Client: The target is a GNAT family acetyltransferase from Lentilactobacillus kisonensis: MKAPAFKEFTNQLDTVTTDGFIFEWQVNDPRERIVGLLIDGKVVGLVKFSREFSSRYNRIESIEVMKEYQGQGYGAMLMAFVMMDSFSNDGFEGFVALTSKSDGTENFYLHLGAKQRTKQLMIFDTEASQYVVSKYLPNGGIFK

The starting binder is a 112-residue nanobody: EVQLVESGGGLVQAGGSLRLSCVASGIDIKGNWMAWYRQPPGNERDWVATIIRRFPMYADSVKGRFTVSRDNAKNTLYLQMNSLEPEDTATYYCWDFYKNIWGQGTLVTVSS

Backbone model:
């Protein structure tokens, strides 16, 4: 089985890259990054996140997996990439936060080890992020 | 030109210890996402441990017994293996995420 691949698309998106996605994928803030998950050379998922240097965590703005590829853990793989990026930045310590506004999605993040800080804010601390990385990227993936 | 070379494998009795080394050349591994994998005879490659900067992560089967570490001055990744069990018998591989390169492997055999 070929390892999954990650590629940065922050300022390299076009309609071909985002074809098959429902969200409008664009950078609205210079702090934002967009990374794609590739399976067999095809972009099957995207994550947009920012590195929040003042508070030293990564914030996930959006995650989307193409409908035909959902239910295979690819969303969690994209989250794991953001967590690994957090581990790679001095002082971030694997911290990742996101806002959940959908009923039921909070339970998914809680099962992955997130803690709910406010009604809408979910936080993965160091141990939670180590768990997610260990579970969803056991082969490590590759970066293109 | 970029190479990872593992060493330190061998035959050891159950309960024993070994330290594996992975020396990198042509690449600076400082801070990099580095990992150890192992391939038991006749089986697929299994993840053992990962280190990103100072943050180690371990498979459940080795947690508490194995320690991954890095010496940046020697450009070397280590795996300290304690309380070895026959199930730890495998060829152990070093891996670099960013270059997606593997070492040649070093064989560890744990006898009962």
């Amino acid at each position: 089985m070929k390892a999954p691949a990650f590629k940065e698309f922050t300022n390299q998106l076009d309609t071909v890259t985002t074809d098959g996605f429902i969200f409008e994928w664009q950078v609205n803030d210079p702090r934002e990054r967009i990374v794609g998950l590739l399976i067999d050379g095809k972009v099957v998922g995207l994550v947009k996140f920012s590195r929040e240097f003042s508070s030293r965590y990564n914030r996930i703005e959006s995650i989307e997996v193409m409908k035909e590829y959902q239910g295979q853990g690819y969303g969690a793989m994209l989250m794991a990439f953001v967590m690994m990026d957090s581990f790679s930045n001095d002082g971030f310590e694997g911290f990742v936060a996101l806002t959940s506004k959908s009923d039921g999605t909070e339970n998914f993040y809680l099962h992955l080890g997130a803690k709910q800080r406010t009604k809408q804010l979910m936080i993965f601390d160091t141990e939670a992020s180590q768990y997610v990385v260990s579970k969803y990227l056991p082969n490590g993936g590759i970066f293109k | 030109e970029v190479q990872l070379v593992e060493s330190g494998g061998g035959l050891v009795q159950a309960g024993g210890s070994l330290r594996l080394s992975c020396v990198a050349s042509g690449i600076d591994i400082k801070g990099n996402w580095m990992a150890w994998y192992r391939q038991p005879p006749g089986n697929e490659r299994d993840w053992v441990a990962t280190i990103i900067r100072r943050f180690p992560m371990y498979a459940d089967s080795v947690k508490g017994r194995f320690t991954v570490s890095r010496d940046n001055a020697k450009n070397t990744l280590y795996l300290q293996m304690n309380s070895l069990e026959p199930e730890d018998t495998a060829t152990y591989y070093c891996w670099d995420f960013y270059k997606n390169i593997w070492g040649q492997g070093t064989l560890v055999t744990v006898s009962s």

What is the site like?

Consultant: The target offers helical residues, including hydrophobic Met84, Phe87 and Val133, with acidic Asp90 nearby and a loop running from Leu137 to Phe143. The starting nanobody has no reliable predicted placement. All structures and outcomes here are computed, so experiments might show something different. Numbering is sequential along each chain and follows no antibody scheme.

Client: Round one changes the binder's Phe97, in CDR3, which has no dependable contacts to describe. What is the expected effect of Phe97His?

Consultant: It is expected to enhance binding. The nanobody now has a defined pose, with His97 just grazing target Gly141. A polar ring may suit that loop's backbone, though so light a contact explains little. This becomes the parent, the best design so far, on which further changes are made.

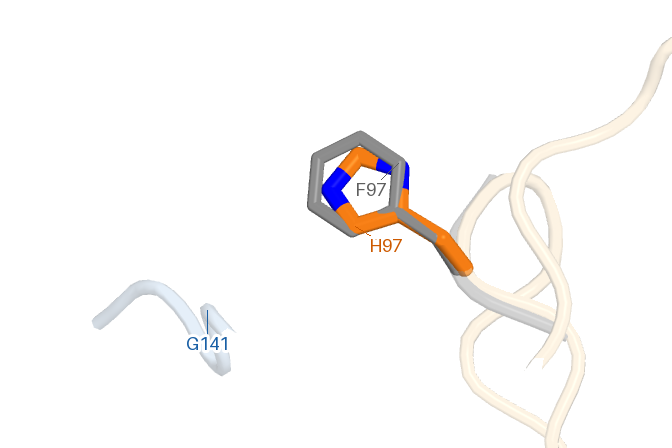
Phe97His near target Gly141, with the old binder laid onto the new pose, the old side chain gray, the new one orange and target residues blue. Here and below, any dashes link polar atoms that lie close in one sampled model; only those that persist from model to model count as bonds in the text.

Client: In CDR2, Phe55 rests against target Phe87, Glu93 and Thr126, while Pro56 makes a backbone hydrogen bond to target Gln130. Would I regret ordering Phe55Tyr with Pro56Trp?

Consultant: Probably; predicted binding gets far worse, and the parent stays. No reliable pose remains. The added hydroxyl may fit poorly, or replacing proline with a bulky residue may reshape the loop.

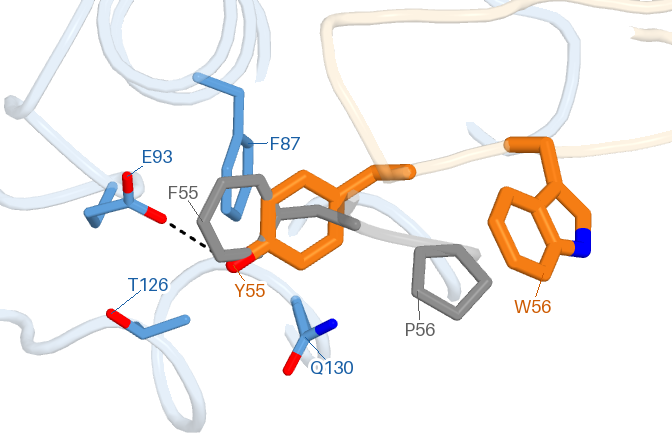
Phe55Tyr and Pro56Trp with target Phe87, Glu93, Thr126 and Gln130.

Client: Trp33, in CDR1, lies against target Met84 and Gly141, and binder Phe55 has the contacts just described. Is Trp33Tyr with Phe55Leu worth pursuing?

Consultant: No, it is predicted to bind far worse, so it is dropped. The binder cannot be placed with confidence. Both side chains shrink, which may loosen the packing, but their effects cannot be separated.

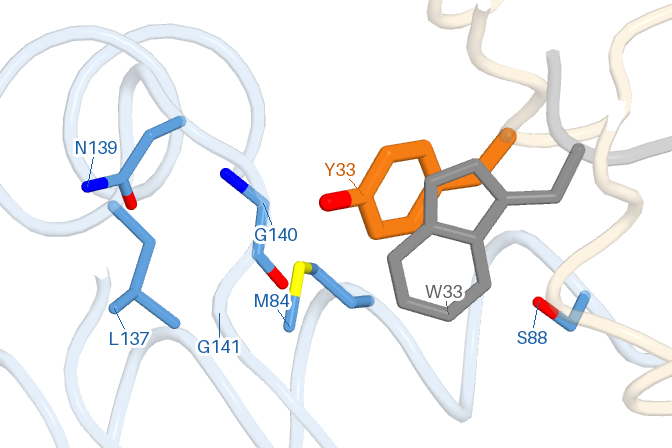
Trp33Tyr with target Met84, Ser88, Gly140 and Gly141.

Client: Ile52, in CDR2, contacts target Met84, Phe87 and Ser88, sharing Phe87 with the binder's Phe55. Rate Ile52Asn with Phe55Ile as positive, negative or null for affinity.

Consultant: Strongly negative in the prediction, so the parent stands. The pose is again unresolved. Asparagine brings a polar amide to a largely hydrophobic patch and isoleucine removes an aromatic ring; either could be responsible.

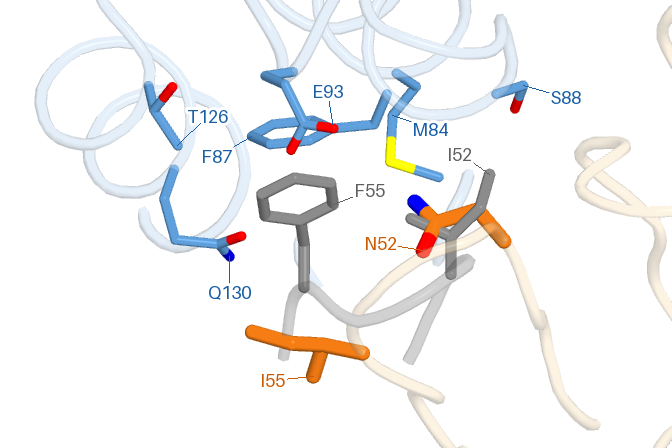
Ile52Asn and Phe55Ile with target Met84, Phe87, Ser88 and Glu93.

Client: Met57, also in CDR2, nestles among target Met84, Phe87, Gln130 and Val133. What affinity change is expected for Met57Leu?

Consultant: A large predicted decrease, and methionine stays. No dependable pose emerges. Leucine is also hydrophobic, so its shorter, branched shape is the likelier problem in this parent.

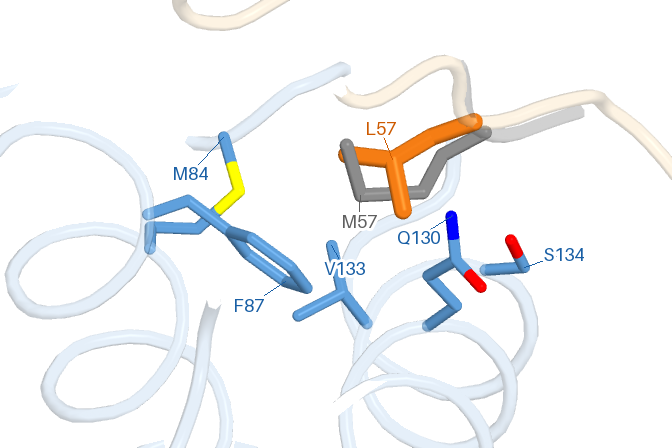
Met57Leu with target Met84, Phe87, Gln130 and Val133.

Client: Arg53, in CDR2, touches target Ser88 and forms a salt bridge with target Asp90. Any binding penalty from Arg53Gly?

Consultant: Yes, a heavy predicted penalty, and the parent is kept. The variant has no settled placement. Glycine removes the charge pair and makes the backbone more flexible, perhaps costing this pose an anchor.

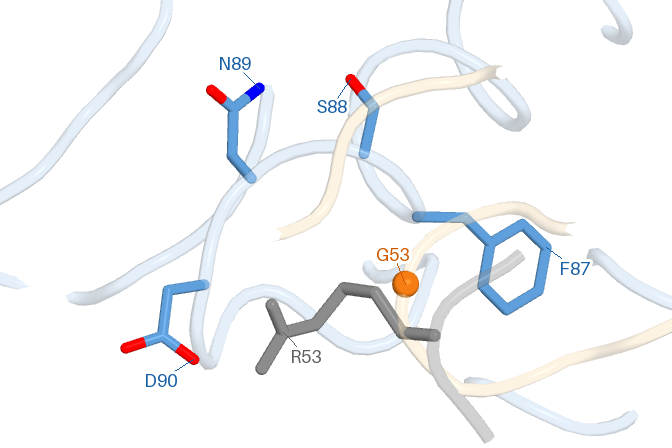
Arg53Gly with target Phe87, Ser88, Asn89 and Asp90.

Client: This round combines Gly31Asn, Trp33Gln, Ile52Val and Arg54Lys. Binder Gly31 has no stable contact, Trp33 meets target Met84 and Gly141, Ile52 meets target Met84, Phe87 and Ser88, and Arg54 forms a salt bridge with target Glu93. Briefly, what is the expected effect?

Consultant: They are expected to enhance binding, and all four enter the parent. Asn31 makes no lasting contact, Gln33 keeps target Met84, Val52 keeps isoleucine's partners, and Lys54 only brushes target Glu93.

Elsewhere, binder His97 gains a hydrogen bond to the backbone of target Gly141, and framework Trp47 moves from target Gly140 to Pro138. Binder Tyr37 and Tyr58 lose contacts with target Ile142 and Ser134, respectively. Smaller side chains may let the target loop settle differently, but no single change can be credited.

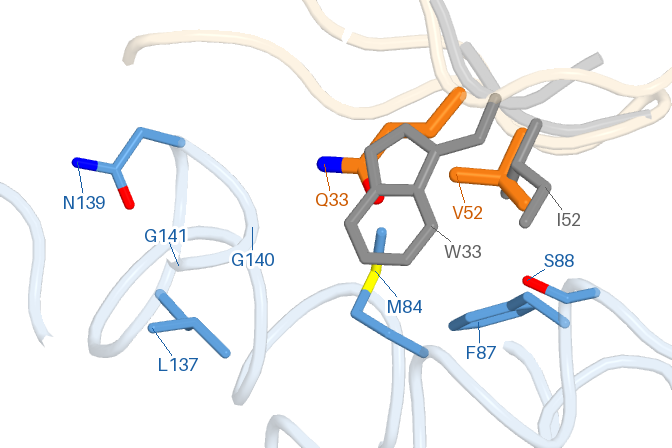
Ile52Val and Trp33Gln with target Met84, Phe87, Ser88 and Gly141.

Client: Binder Met57 still meets target Met84, Phe87, Gln130 and Val133, His97 bonds to target Gly141, and Lys99 in CDR3 has no steady partner. Would I regret ordering Met57Leu, His97Asn and Lys99Arg together?

Consultant: Probably; modelled binding gets far worse, so the set is discarded. Leu57 holds only target Gln130 and Val133, Asn97 skims target Asn139, and Arg99 finds no partner. Lost helix packing and the lost hydrogen bond could both contribute.

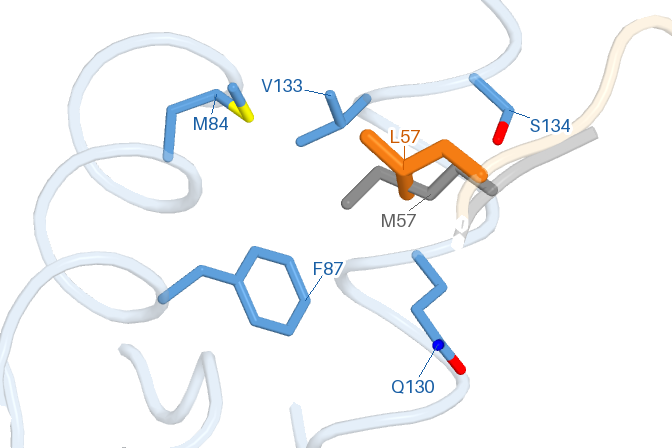
Met57Leu beside target Met84, Phe87, Gln130 and Val133.

Client: From that same parent and contacts, is Met57Leu with Lys99Arg worth pursuing, leaving binder His97 alone?

Consultant: No, it is predicted to bind far worse, and the parent stays. Leu57 touches target Met84, Gln130 and Val133 but misses Phe87. Arg99 remains unengaged, while binder Tyr37 picks up target Asn139. A large loss therefore does not require His97Asn.

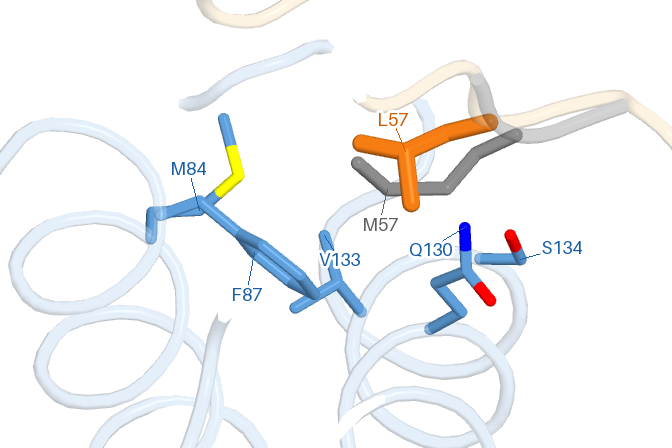
Met57Leu among target Met84, Phe87, Gln130 and Val133.

Client: Now rate Met57Leu alone in this parent, where methionine reaches target Phe87 along with Met84, Gln130 and Val133.

Consultant: Negative, by a wide predicted margin, so it is not kept. Leucine again retains all those partners except Phe87. With the change isolated, reaching that ring looks important in this pose.

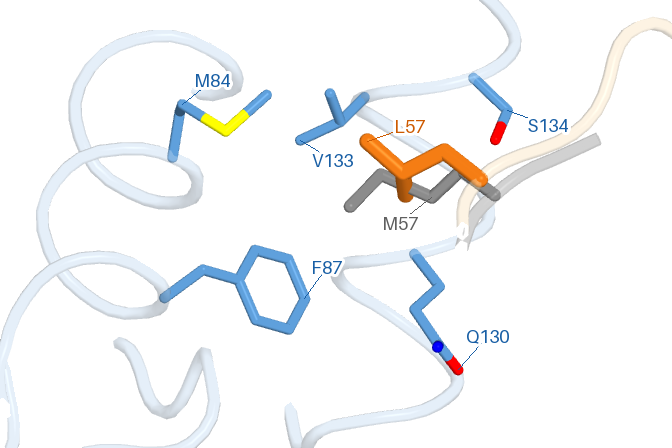
Met57Leu with target Met84, Phe87, Gln130, Val133 and Ser134.

Client: Replacing that same methionine, what affinity change is expected for Met57Trp?

Consultant: A predicted increase, giving a new parent. Trp57 keeps methionine's partners, adds target Ser134 and hydrogen-bonds to the backbone of target Gln130. Its broad ring probably spans the patch while offering an NH donor that methionine lacks.

Binder Lys54 also gains a salt bridge to target Glu93, and His97 a bond to the backbone of target Gly140. Binder Trp47 trades target Ser134 for Asn139, and Pro56 loses its bond to target Gln130.

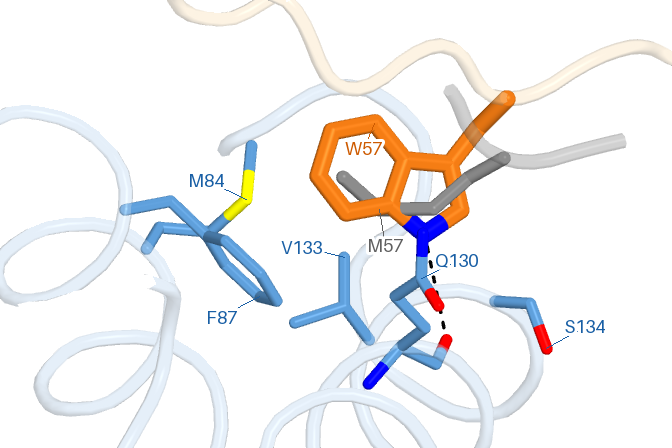
Met57Trp with target Met84, Phe87, Gln130, Val133 and Ser134.

Client: Binder His97 now lies along target Gly140 to Phe143, bonding to both glycine backbones, while Asn32 in CDR1 has no stable contact. Any penalty from Asn32Lys with His97Asn?

Consultant: None; it is a predicted bonus, and both are carried forward. Asn97 keeps the glycine bonds and adds a backbone-to-backbone bond with target Phe143. Binder Asn100 gains target Ile142, while Lys32 has no steady partner. A compact amide may suit this loop, although the round does not isolate it.

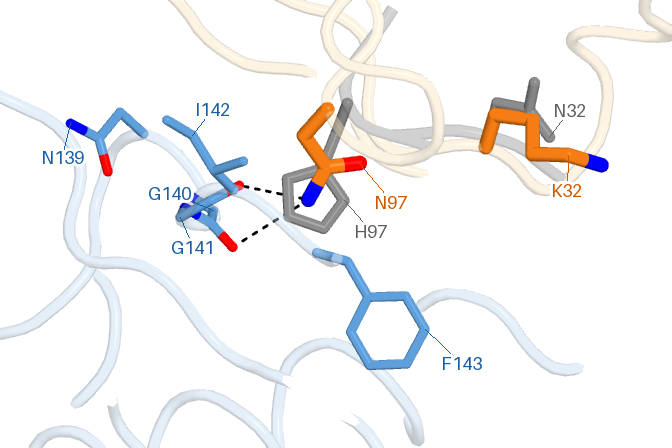
His97Asn and Asn32Lys with target Asn139 through Phe143.

Client: Binder Trp57 covers target Met84, Phe87, Gln130, Val133 and Ser134, and Lys99 is still unengaged. What is the expected effect of Trp57Leu with Lys99Arg?

Consultant: They are expected to diminish binding greatly, so the parent holds. Leu57 keeps only target Gln130 and Val133, without the hydrogen bond, and Arg99 makes no lasting contact. Nearby contacts reshuffle, with binder Trp95 moving from target Ile142 to Asn139. Uncovering target Met84 and Phe87 is the likely cost.

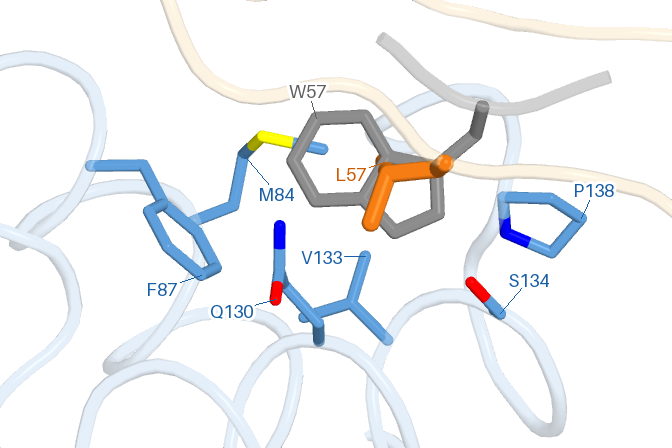
Trp57Leu with target Met84, Phe87, Gln130 and Val133.

Client: Binder Thr50 bonds to the backbone of target Pro138, Val52 sits against target Met84, Phe87 and Ser88, Lys54 pairs with target Glu93, and Asn97 bonds to target Gly140, Gly141 and Phe143. Would I regret ordering Thr50Ile, Val52Pro, Lys54Arg and Asn97Val together?

Consultant: Probably; computed binding gets far worse, and none is kept. No trustworthy pose remains. Isoleucine and valine side chains cannot hydrogen-bond, and proline may distort CDR2, but the blame cannot be divided.

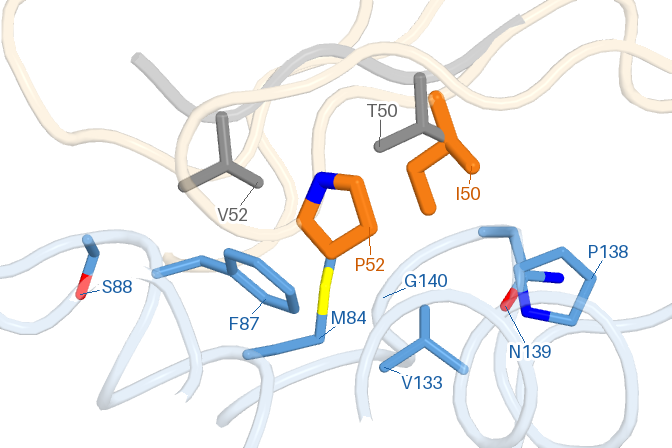
Val52Pro and Thr50Ile, with the variant laid onto the earlier design's pose, near target Met84, Phe87, Ser88 and Pro138.

Client: Binder Arg53 still touches target Ser88 and pairs with Asp90. Is Arg53Gly worth pursuing in the present parent?

Consultant: No, it is predicted to bind worse, and the parent stays. A pose survives this time, with Gly53 grazing target Phe87. Binder Asn31 bonds to target Asp90 and Gln33 reaches target Gly140, while Tyr37 loses its bond to target Asn139. The new contacts apparently do not repay the lost salt bridge.

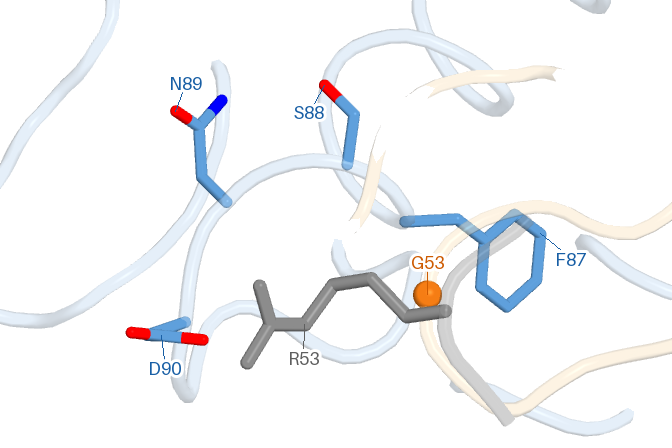
Arg53Gly beside target Phe87, Ser88, Asn89 and Asp90.

Client: With binder Arg53 on target Ser88 and Asp90, Trp57 across the helical patch and Lys99 unengaged, rate Arg53Gly, Trp57Leu and Lys99Arg together.

Consultant: Positive, according to the prediction, and all three are kept. The pose shifts. Leu57 now meets target Val133, Ser134 and Pro138, Gly53 brushes target Phe87, and Arg99 still has no steady partner. Binder Gln33 gains hydrogen bonds to the backbones of target Gly140 and Gly141, and Asn31 settles against target Ser88. Binder Tyr37 and Thr50 lose their bonds to target Asn139 and Pro138, respectively, and Phe55 leaves target Glu93.

Arg53Gly alone and the other two as a pair each hurt this same parent, so their effects depend on one another. Perhaps removing both large side chains allows a placement that removing either one cannot.

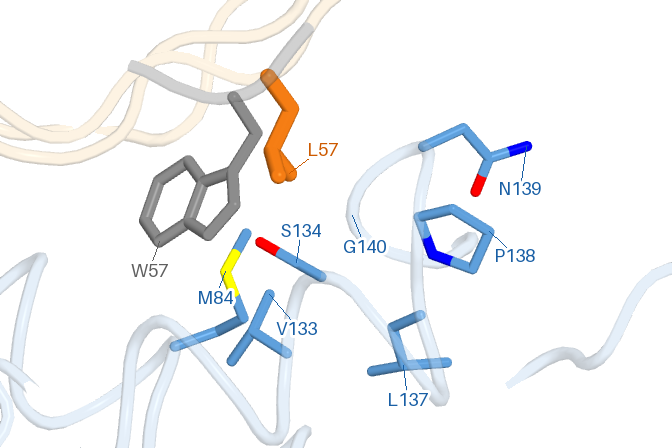
Trp57Leu with target Met84, Val133, Ser134 and Pro138.

Client: Which design comes out best overall?

Consultant: That one, predicted to bind far better than the start, with a confidently modelled interface: EVQLVESGGGLVQAGGSLRLSCVASGIDIKNKQMAWYRQPPGNERDWVATIVGKFPLYADSVKGRFTVSRDNAKNTLYLQMNSLEPEDTATYYCWDNYRNIWGQGTLVTVSS

It carries Gly31Asn, Asn32Lys, Trp33Gln, Ile52Val, Arg53Gly, Arg54Lys, Met57Leu, Phe97Asn and Lys99Arg.

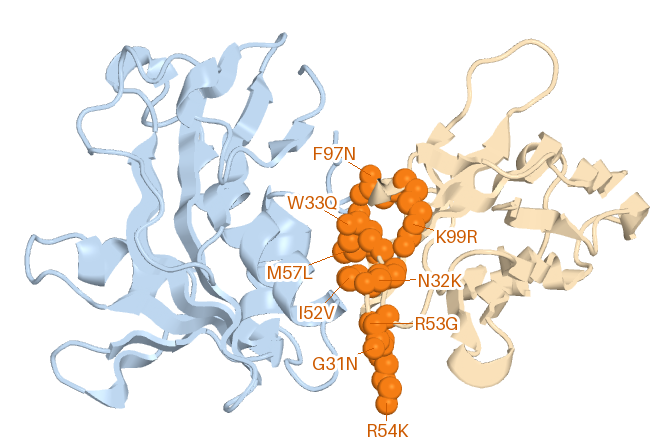
The final complex, with the target pale blue, the binder pale orange and side chains that differ from the start as orange spheres.

Client: What does this target want from a binder?

Consultant: The predictions favor hydrophobic CDR2 side chains on the helices: Val52 against target Met84, Phe87 and Ser88, and Phe55 against target Phe87, Gln130 and Val133. Binder positions 53 and 57 are best chosen together. With Arg53, position 57 favors methionine or, better, tryptophan, both reaching target Phe87. Leucine is favored only in the shifted pose, alongside Gly53 and Arg99.

Along the target's loop, they favor neutral polar residues that bond to its backbone, namely binder Gln33, Thr50 and Asn97. Binder aromatics flank these, with Trp47 on target Pro138 and Asn139, Trp95 on target Ile142, and Tyr98 on target Phe143.

They argue against shrinking binder position 53 or 57 alone. More tentatively, since these changes come only in groups, they discourage replacing Phe55 or Pro56, putting asparagine or proline at 52, and making 50 and 97 hydrophobic.